# Nanobody loops against shikimate kinase: a variant-by-variant look at the interface

The target is shikimate kinase from Bacteria.

Target sequence: MERLVLIGVMCSGKSTVGRLAAERLDWDFVDFDDAIEHDHNQRIADIFRDHGESHFRGLEAKMTAKMAGSRDVVLAPGGGWVTQPALVDQLRPGGLIVWLRVQAEAALERHLRQATVERPLLATDDPLGVVHSVLSERRPLYEVADAVIETDSLTPDEVAAEIVRLMRQHDS

Starting nanobody (VHH) sequence: QVQLVESGGGLVQVGGSLRLSCVVSGSDFILLPMGWYRQAPGKRREMVADIRNTGSTKYAGSVKGRFTISRDNAKKTSYLQMNNVKPEDTGVYYCRLSQGEDYWGQGTQVTVSS

The two are predicted to dock like this:
């Protein structure tokens, strides 16, 4: 395996776990949202406001194409990336796709603790209802993963260790 | 478009020091791994040093302890500090950026004289 792709709903721990897994593998780590924000000198929320969600999905597709064929890297796309199944197909060859699964309540609780991260979909009167709706809508899409890790009862370091174990056991 | 420009090469005496720089331009350079390679006349290009975006570094055995790779993300620059240079360090030094594809600079000549 030459690449690890972490998928999951917002606040599933992809960035924290992804960095820890990269350190254990002696690999690089790329958070798609951070890279997009840096490349465009704009926050995700501002991109949505100024250009719309469809435009942001296009930026995700462009980032995916840039990372196709990459080696020795952990990739963490945003939670909505899986709504574009062709992008998943671009990163699967030579890679392992792992779903970091989290309960809706835990995901929302983590979101509320992250004061500096804006998620436009959660700026509503009923954010827990939005997380449940997103999970319900996207759950079949996350099932494209090669492996699933339930994260609610594990520390980020324990999740990273489990990912590395799966990487070493994977037969192509 | 991504472009890499090396600088800082030249003539240096055995035992001396030289600092190479590689400036990356374009929209896709942040968070990318960077490296330095070298090629002596008639030989294959070989890895000299590599730095991951996590900060982890690797060195060829022939330069370990003498060369130091670093990066400055704000300046979009990678540096190769070459200390206690030897005649076998003579060659063209190339900056490398790897993101799906390999991007290479044009190279900068380093010549070590006795």
């Amino acid at each position: 395996m030459e690449r690890l792709v972490l998928i999951g709903v917002m606040c599933s721990g992809k960035s924290t776990v992804g960095r820890l897994a990269a350190e254990r593998l002696d690999w690089d780590f790329v958070d798609f949202d951070d890279a997009i924000e840096h490349d465009h000198n704009q926050r995700i929320a501002d991109i949505f406001r100024d250009h719309g969600e469809s435009h942001f999905r296009g930026l995700e597709a462009k980032m995916t194409a840039k990372m196709a064929g990459s080696r020795d890297v952990v990739l963490a796309p945003g939670g909505g990336w899986v709504t574009q199944p062709a992008l998943v197909d671009q990163l699967r060859p030579g890679g392992l796709i792992v779903w970091l699964r989290v309960q809706a309540e835990a995901a929302l609780e983590r979101h509320l603790r992250q004061a500096t991260v804006e998620r436009p979909l959660l700026a509503t009167d009923d954010p827990l209802g939005v997380v449940h709706s997103v999970l319900s809508e996207r759950r079949p899409l996350y099932e494209v993963a090669d492996a699933v890790i339930e994260t609610d009862s594990l520390t980020p370091d324990e999740v990273a260790a489990e990912i590395v174990r799966l990487m070493r056991q994977h037969d192509s | 478009q991504v472009q890499l420009v090396e600088s800082g090469g030249g003539l240096v005496q055995v035992g001396g020091s030289l600092r190479l720089s590689c400036v990356v331009s374009g929209s896709d350079f942040i968070l990318l791994p960077m490296g330095w390679y070298r090629q002596a006349p008639g030989k294959r290009r070989e890895m000299v040093a590599d730095i991951r975006n996590t900060g982890s570094t690797k060195y060829a055995g022939s330069v370990k302890g003498r060369f130091t790779i670093s990066r400055d993300n704000a300046k979009k620059t990678s540096y190769l500090q070459m200390n206690n240079v030897k005649p076998e360090d003579t060659g063209v030094y190339y900056c490398r950026l790897s993101q799906g594809e390999d991007y290479w600079g044009q190279g900068t000549q380093v010549t070590v004289s006795s």

Everything below, from the complexes to the effects on binding, was predicted by computation, and none of it was measured in a laboratory.

## CDR1 and CDR3

The first variant carried Pro33Leu, a replacement in CDR1 of the nanobody. The starting design was the parent here, and it had no modelled complex reliable enough to say what Pro33 touched. The variant was a far better predicted binder, so Leu33 was carried forward. With it came a believable complex in which the backbone of Leu33 hydrogen-bonded to Asp28 of the target. A plausible reason is that proline has a rigid ring and no backbone N–H, while leucine leaves the loop freer to settle and form such a bond.

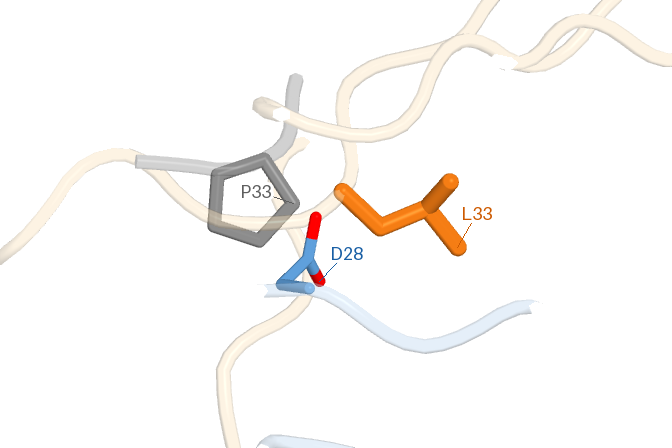
Close-up of Pro33Leu beside target Asp28, with the old side chain in gray, the new one in orange and the target in blue. Here and below, any dashes link polar atoms that lie close in one sampled model; a bond that most other predictions lack is treated as absent in the text.

Next came Gly100Ser, in CDR3. In the parent, the backbone of Gly100 made a hydrogen bond to target Arg71. Predicted affinity was essentially unchanged, and the parent was kept. Ser100 no longer made the bond to Arg71, but it rested against target Gly69 instead. One modest contact seems to have been exchanged for another, which would fit the flat result.

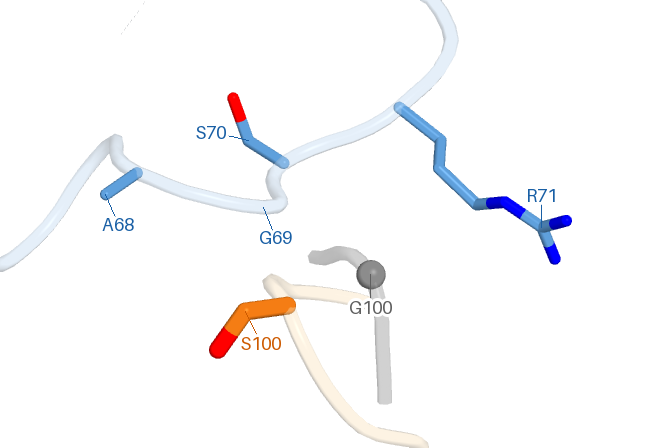
Close-up of Gly100Ser with target residues Ala68, Gly69, Ser70 and Arg71.

The following variant returned to CDR1 with Leu32Tyr. Leu32 of the parent lay against two target residues, Asp28 and Val73. Computed binding went down sharply, and the replacement was dropped. Tyr32 made only slight contact with target Asp28 and Lys66, and the disturbance spread. The Leu33 backbone bond to target Asp28 disappeared, Arg52 lost its contact with target Asp26, and the nanobody's own Asp28 ended up near target Asp39, a pairing of like charges. Leu31 did gain a contact with target Val30. Tyrosine is bulkier and more polar than leucine, so it probably did not fit the space that leucine had filled.

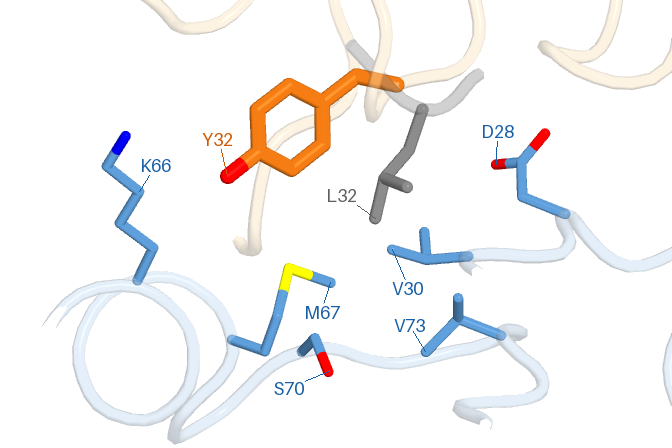
Close-up of Leu32Tyr with target residues Asp28, Val30, Lys66, Met67, Ser70 and Val73.

## CDR2 and its neighbors

Arg52Asp changed a CDR2 residue with many contacts. The side chain of Arg52 hydrogen-bonded to the backbone of target Asp26, lay along Asp26, Trp27 and Asp28, and formed salt bridges with Asp28 and Asp72. In silico, the variant underperformed the parent by a wide margin, and Arg52 stayed. No trustworthy complex was predicted for it, so there are no new contacts to describe. Charge offers a simple explanation: aspartate puts a negative group where the target already presents several, so attraction would give way to repulsion.

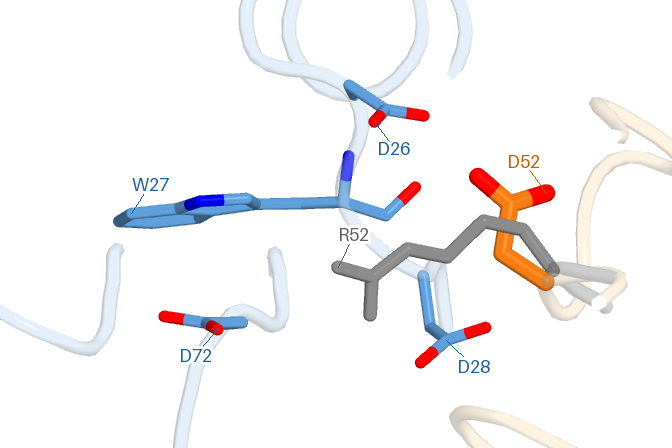
Close-up of Arg52Asp, laid onto the parent's pose, with target residues Asp26, Trp27, Asp28 and Asp72.

Two replacements were then made together, Asp28Glu in CDR1 and Thr54Ile in CDR2. The nanobody's Asp28 had only grazed target Lys66, and Thr54 had made light contact with target Ala22, Trp27, Asp28 and Phe29. The pair was expected to enhance affinity, and both replacements were carried forward. Glu28 came lightly near target Asp39, while Ile54 settled firmly against Ala22, Glu23 and Phe29. The larger, greasier isoleucine may account for much of the gain, since glutamate keeps the charge of aspartate and its new contact was slight. The two were not tested apart, however, so the credit remains shared.

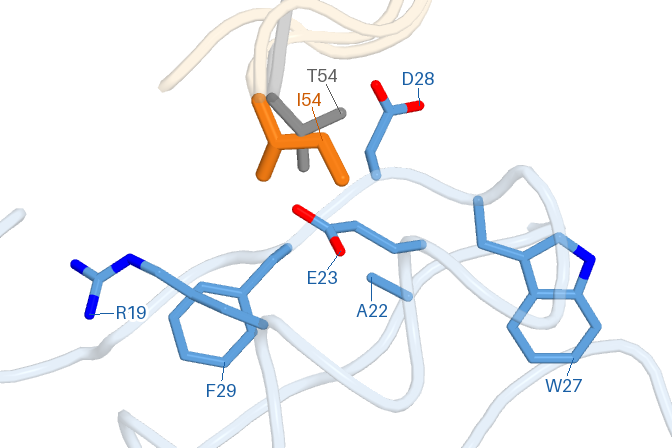
Close-up of Thr54Ile with target residues Arg19, Ala22, Glu23, Trp27, Asp28 and Phe29.

Another double variant joined Leu32Gln in CDR1 to Arg52Tyr in CDR2. Leu32 still sat against target Asp28 and Val73. Arg52 still bonded to the backbone of Asp26 and lay along Asp26, Trp27 and Asp28, with its salt bridges now going to Asp26 and Asp28. This was a much poorer predicted binder, and neither replacement was kept. The model gave no dependable placement for the variant. The pair removed a greasy side chain and a positive charge at once, and either loss could plausibly hurt. The result cannot say which mattered more.

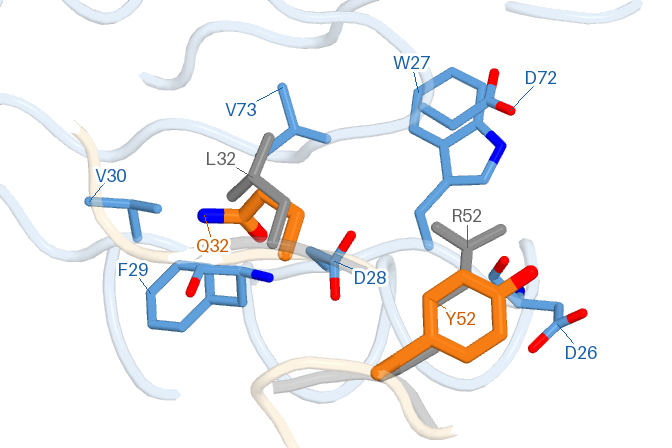
Close-up of Leu32Gln and Arg52Tyr, laid onto the parent's pose, with target residues Asp26, Trp27, Asp28, Phe29, Val30, Asp72 and Val73.

Asn53Ser in CDR2 was paired with Gly100Ala in CDR3. Asn53 contacted target Asp28, hydrogen-bonded to it through its backbone, and used its side chain to bond to the backbone of target Phe29. Gly100 now only brushed Gly69 and Ser70. Predicted affinity decreased greatly, and the parent was retained. On paper, little had been lost: Ser53 kept all of those interactions and added another hydrogen bond to Asp28, and Ala100 made light contact with Ala68, Gly69, Ser70 and Arg71. The one visible loss was Arg52's contact with target Asp26. The contacts do not explain so large a drop, and the two replacements cannot be separated.

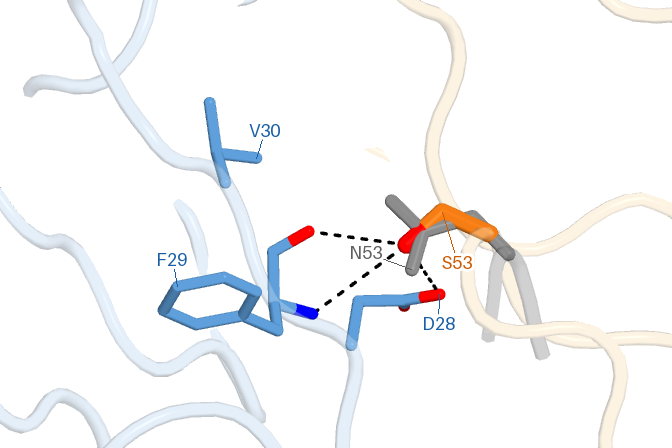
Close-up of Asn53Ser with target residues Asp28, Phe29 and Val30.

## CDR1 beside Ala35 and Lys66

Ile30Gly removed a whole side chain from CDR1. Ile30 had rested against target Ala35. The variant outperformed the parent in silico, and Gly30 was carried forward. Its backbone hydrogen-bonded to target Lys66, as did Ser27, while Phe29 moved into contact with target Ala35 and Ile36. Glycine is small and flexible, which may have let this stretch of the loop come closer and given Phe29 the room that isoleucine had occupied.

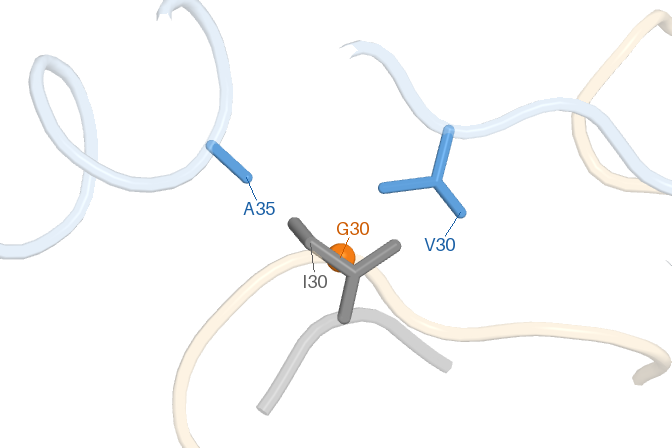
Close-up of Ile30Gly with target residues Val30 and Ala35.

The same position was then changed again, by Gly30His. Gly30 of the new parent offered only its backbone bond to target Lys66. The replacement was expected to reduce affinity, and glycine stayed. His30 lay against target Val30 and Ala35, and Arg52 gained a salt bridge with Asp72. In return, the bonds from residue 30 and Ser27 to Lys66 were lost, along with Phe29's contacts with Ala35 and Ile36. A sizeable side chain here probably takes up space that Phe29 uses better.

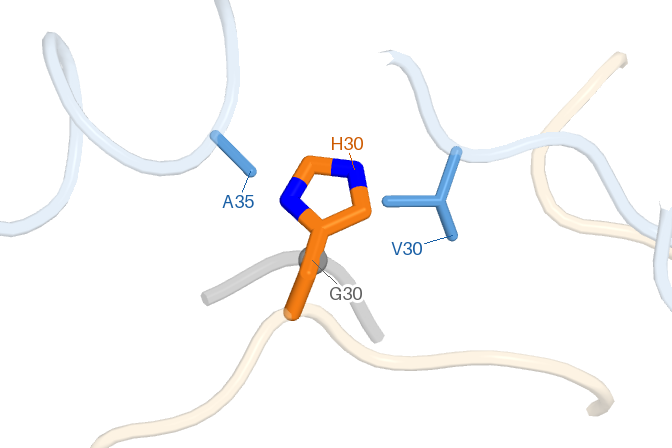
Close-up of Gly30His with target residues Val30 and Ala35.

## CDR1 and CDR2 along Ala22 to Phe29

Leu33Pro put the original residue back into the improved parent, where the backbone of Leu33 was bonded to target Asp28. Computed binding fell a long way, and leucine was kept. The predicted complex was no longer reliable. This is the first variant seen in reverse, and the same inference serves: proline's rigid ring and missing N–H make it a poor fit for a position that works through its backbone.

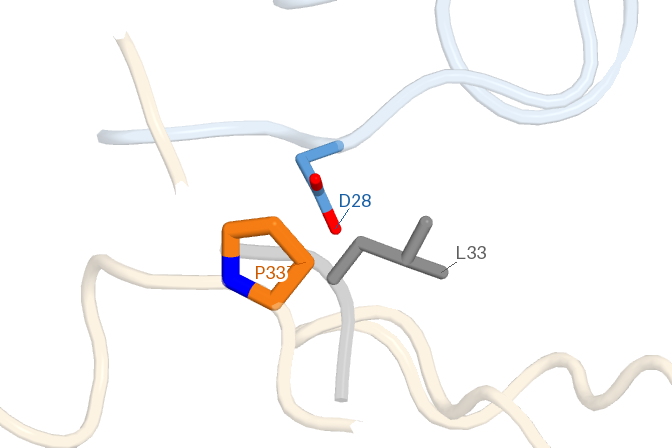
Close-up of Leu33Pro with target Asp28.

Ile54Pro altered the CDR2 residue that sat against target Ala22, Glu23 and Phe29. It was a far poorer predicted binder than the parent, and isoleucine remained. Once more, no convincing placement emerged. Proline is also nonpolar, so the trouble may lie in its stiffness and its smaller, differently shaped side chain.

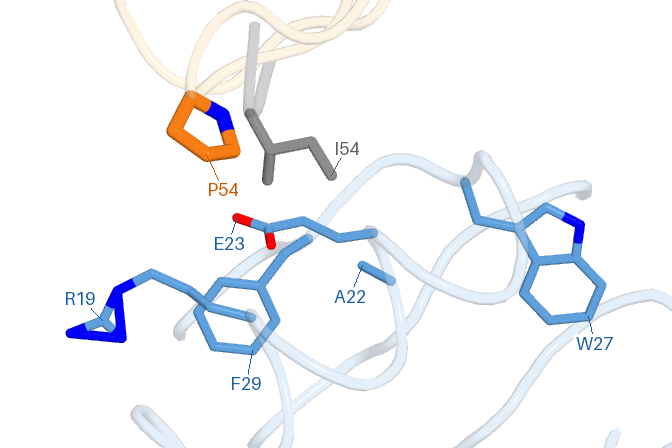
Close-up of Ile54Pro with target residues Arg19, Ala22, Glu23, Trp27 and Phe29.

With Asn53Tyr, the residue at stake was the one bonded to target Asp28 through its backbone and to the backbone of Phe29 through its side chain. Predicted affinity dropped heavily, so Asn53 was retained. The modelled complex lost its reliability. Tyrosine is much larger than asparagine and lacks its amide group, so it was probably too bulky for this close-fitting spot.

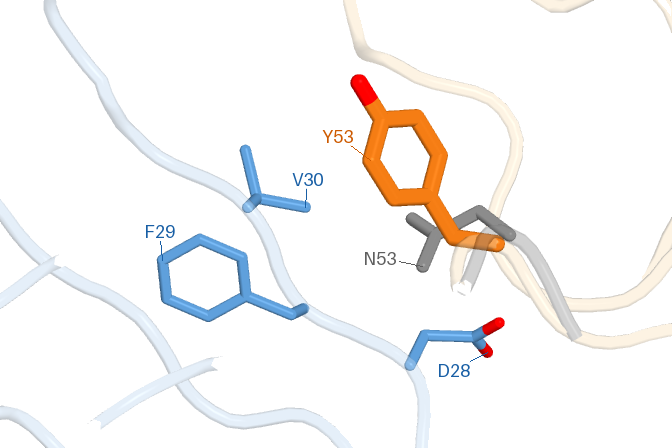
Close-up of Asn53Tyr, laid onto the parent's pose, with target residues Asp28, Phe29 and Val30.

Leu32Asn tried a smaller polar residue where leucine touched target Asp28 and Val73. In silico it fell far short of the parent and was not adopted. Asn32 kept its contact with Asp28 but lost the one with Val73, while Gln99 of the nanobody gained a contact with target Lys66. Asparagine is polar, and it likely makes a poor partner for a greasy valine.

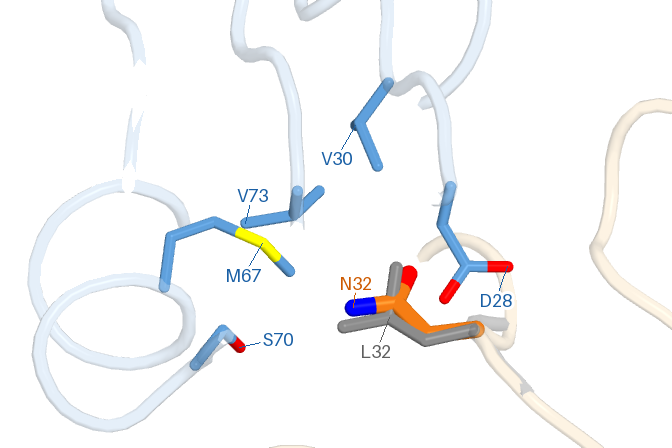
Close-up of Leu32Asn with target residues Asp28, Val30, Met67, Ser70 and Val73.

## CDR1 from Ser27 to Leu32, and CDR2 again

Two CDR1 replacements, Ser27Tyr and Leu32Thr, were combined next. Ser27 hydrogen-bonded to target Lys66, and Leu32 held its usual place against Asp28 and Val73. Together they made a poorer predicted binder, and the parent stood. Tyr27 touched target Asp39 and Lys66 only lightly, and Thr32 reached Asp28 but not Val73. The backbone bonds from Glu28 and Gly30 to Lys66 also vanished, although Arg52 gained a salt bridge with Asp72. Weaker hold on Lys66 and the lost valine contact may both have contributed, in proportions the pair cannot reveal.

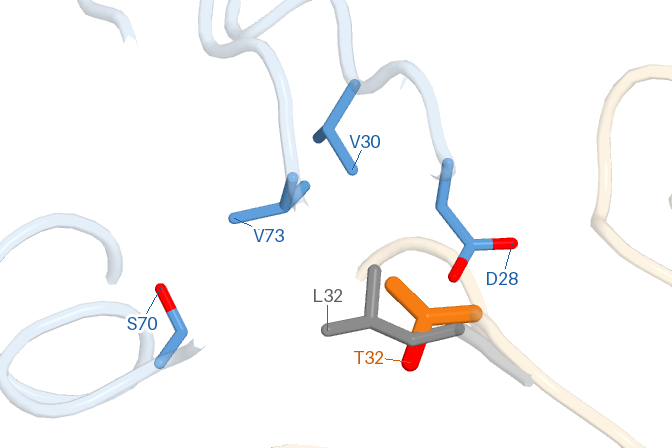
Close-up of Leu32Thr with target residues Asp28, Val30, Ser70 and Val73.

Phe29Leu and Gly30Ser, neighbors in CDR1, also came as a pair. Phe29 lay against target Ala35, Ile36, Lys62 and Met63 and made a backbone hydrogen bond to Asp39, while the backbone of Gly30 was bonded to Lys66. Computed binding went down, and neither replacement was carried forward. Leu29 shifted to Met63, Lys66 and Met67, and Ser30 made only light contact with Ala35 and Met67. The bonds to Lys66 from Ser27 and from the backbone of Glu28 were gone too. Leucine is greasy but smaller than phenylalanine and not aromatic, so it may have filled the site less well, though the serine beside it may share the blame.

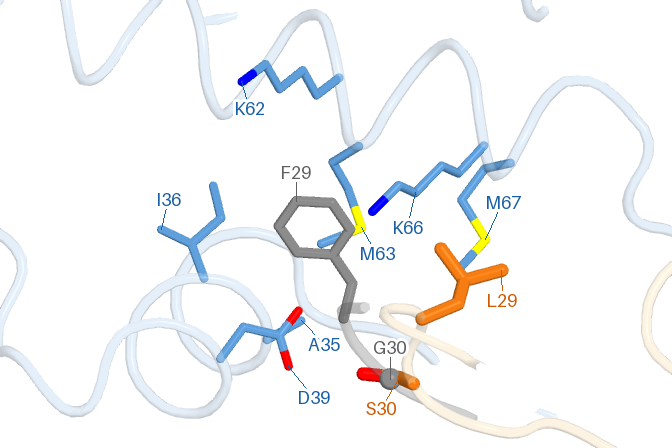
Close-up of Phe29Leu and Gly30Ser with target residues Ala35, Ile36, Asp39, Lys62, Met63, Lys66 and Met67.

Phe29His was joined by Asn53Leu, so that both CDR1 and CDR2 changed. Phe29 had the contacts just described, and Asn53 still made its bonds to target Asp28 and to the backbone of Phe29. The variant was predicted to bind much more weakly, and the parent was unchanged. No credible complex was obtained. Histidine is more polar than phenylalanine, and leucine cannot hydrogen-bond through its side chain as asparagine does. Either change could be harmful, and the pair does not tell them apart.

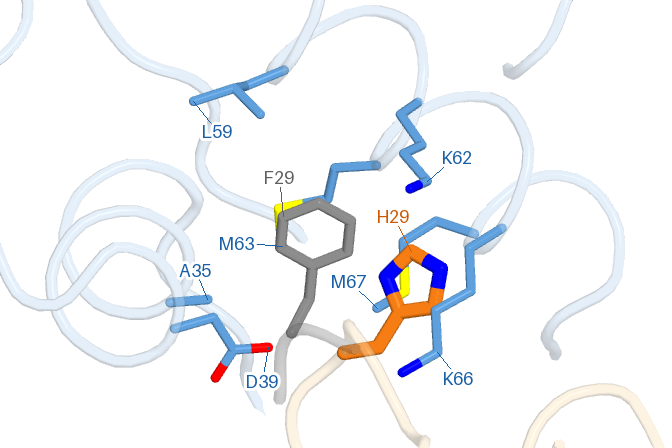
Close-up of Phe29His, laid onto the parent's pose, with target residues Ala35, Asp39, Leu59, Lys62, Met63, Lys66 and Met67.

Arg52Gly stripped the side chain from the CDR2 arginine, which was bonded to the backbone of target Asp26, lay along Asp26, Trp27 and Asp28, and formed a salt bridge with Asp28. Predicted affinity decreased drastically, and Arg52 was kept. The complex could not be modelled with any confidence. Glycine has neither the charge nor the reach of arginine, which is probably reason enough.

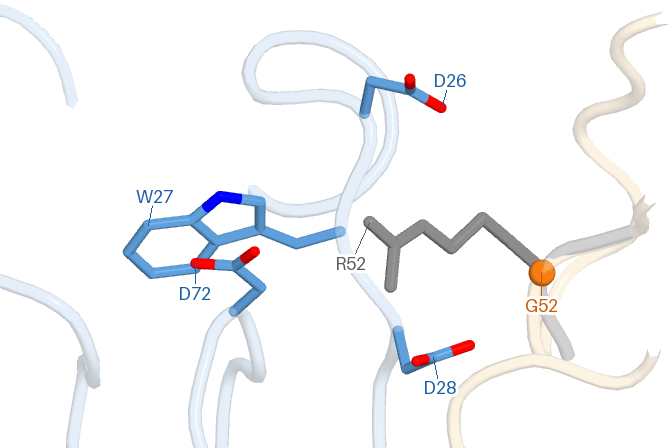
Close-up of Arg52Gly, laid onto the parent's pose, with target residues Asp26, Trp27, Asp28 and Asp72.

## The best design

The best design overall was the parent that emerged from Ile30Gly. It differs from the start by Asp28Glu, Ile30Gly, Pro33Leu and Thr54Ile, and it is a far better predicted binder than the starting design.

Best design sequence: QVQLVESGGGLVQVGGSLRLSCVVSGSEFGLLLMGWYRQAPGKRREMVADIRNIGSTKYAGSVKGRFTISRDNAKKTSYLQMNNVKPEDTGVYYCRLSQGEDYWGQGTQVTVSS

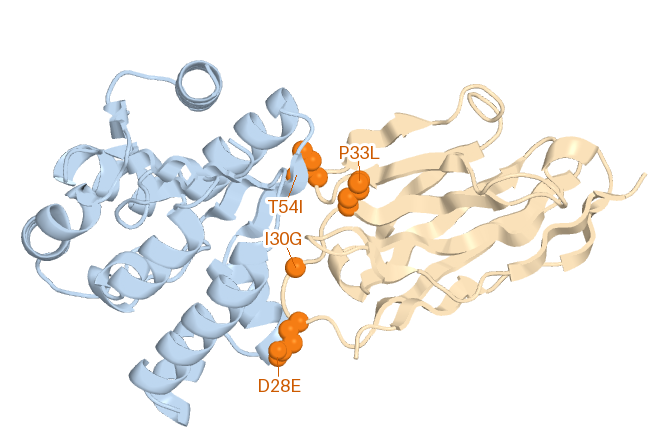
The whole final complex, with the target in pale blue, the nanobody in pale orange and the side chains that differ from the start shown as orange spheres.

## What this target wants from a binder

The predictions favor a positive, long-reaching side chain at position 52, facing the target's acidic Asp26 and Asp28. Aspartate and glycine each failed there alone, and tyrosine failed alongside another change. Lys58, which forms a salt bridge with target Asp26, fits the same pattern but was never varied.

Position 32 calls for a greasy side chain of leucine's size against target Val73. Tyrosine and asparagine were much worse on their own, and glutamine and threonine did poorly in pairs. Position 33 works through its backbone, and proline should be avoided there.

At position 53, asparagine is the safest choice. Tyrosine was clearly unfavorable, while the evidence against serine and leucine comes only from pairs. Position 54 appears to suit isoleucine, against target Ala22, Glu23 and Phe29, and proline does not suit it.

Along the start of CDR1, glycine at position 30 is favored over isoleucine and histidine, seemingly because it leaves room for Phe29 and lets the loop bond to target Lys66. A large aromatic residue at position 29 looks right beside Ala35, Ile36 and Met63, but its replacements were only tested in company. Glu28 forms a salt bridge with target Lys62 in the best design, though its own contribution was never isolated. CDR3 position 100 tolerated serine, with no predicted gain.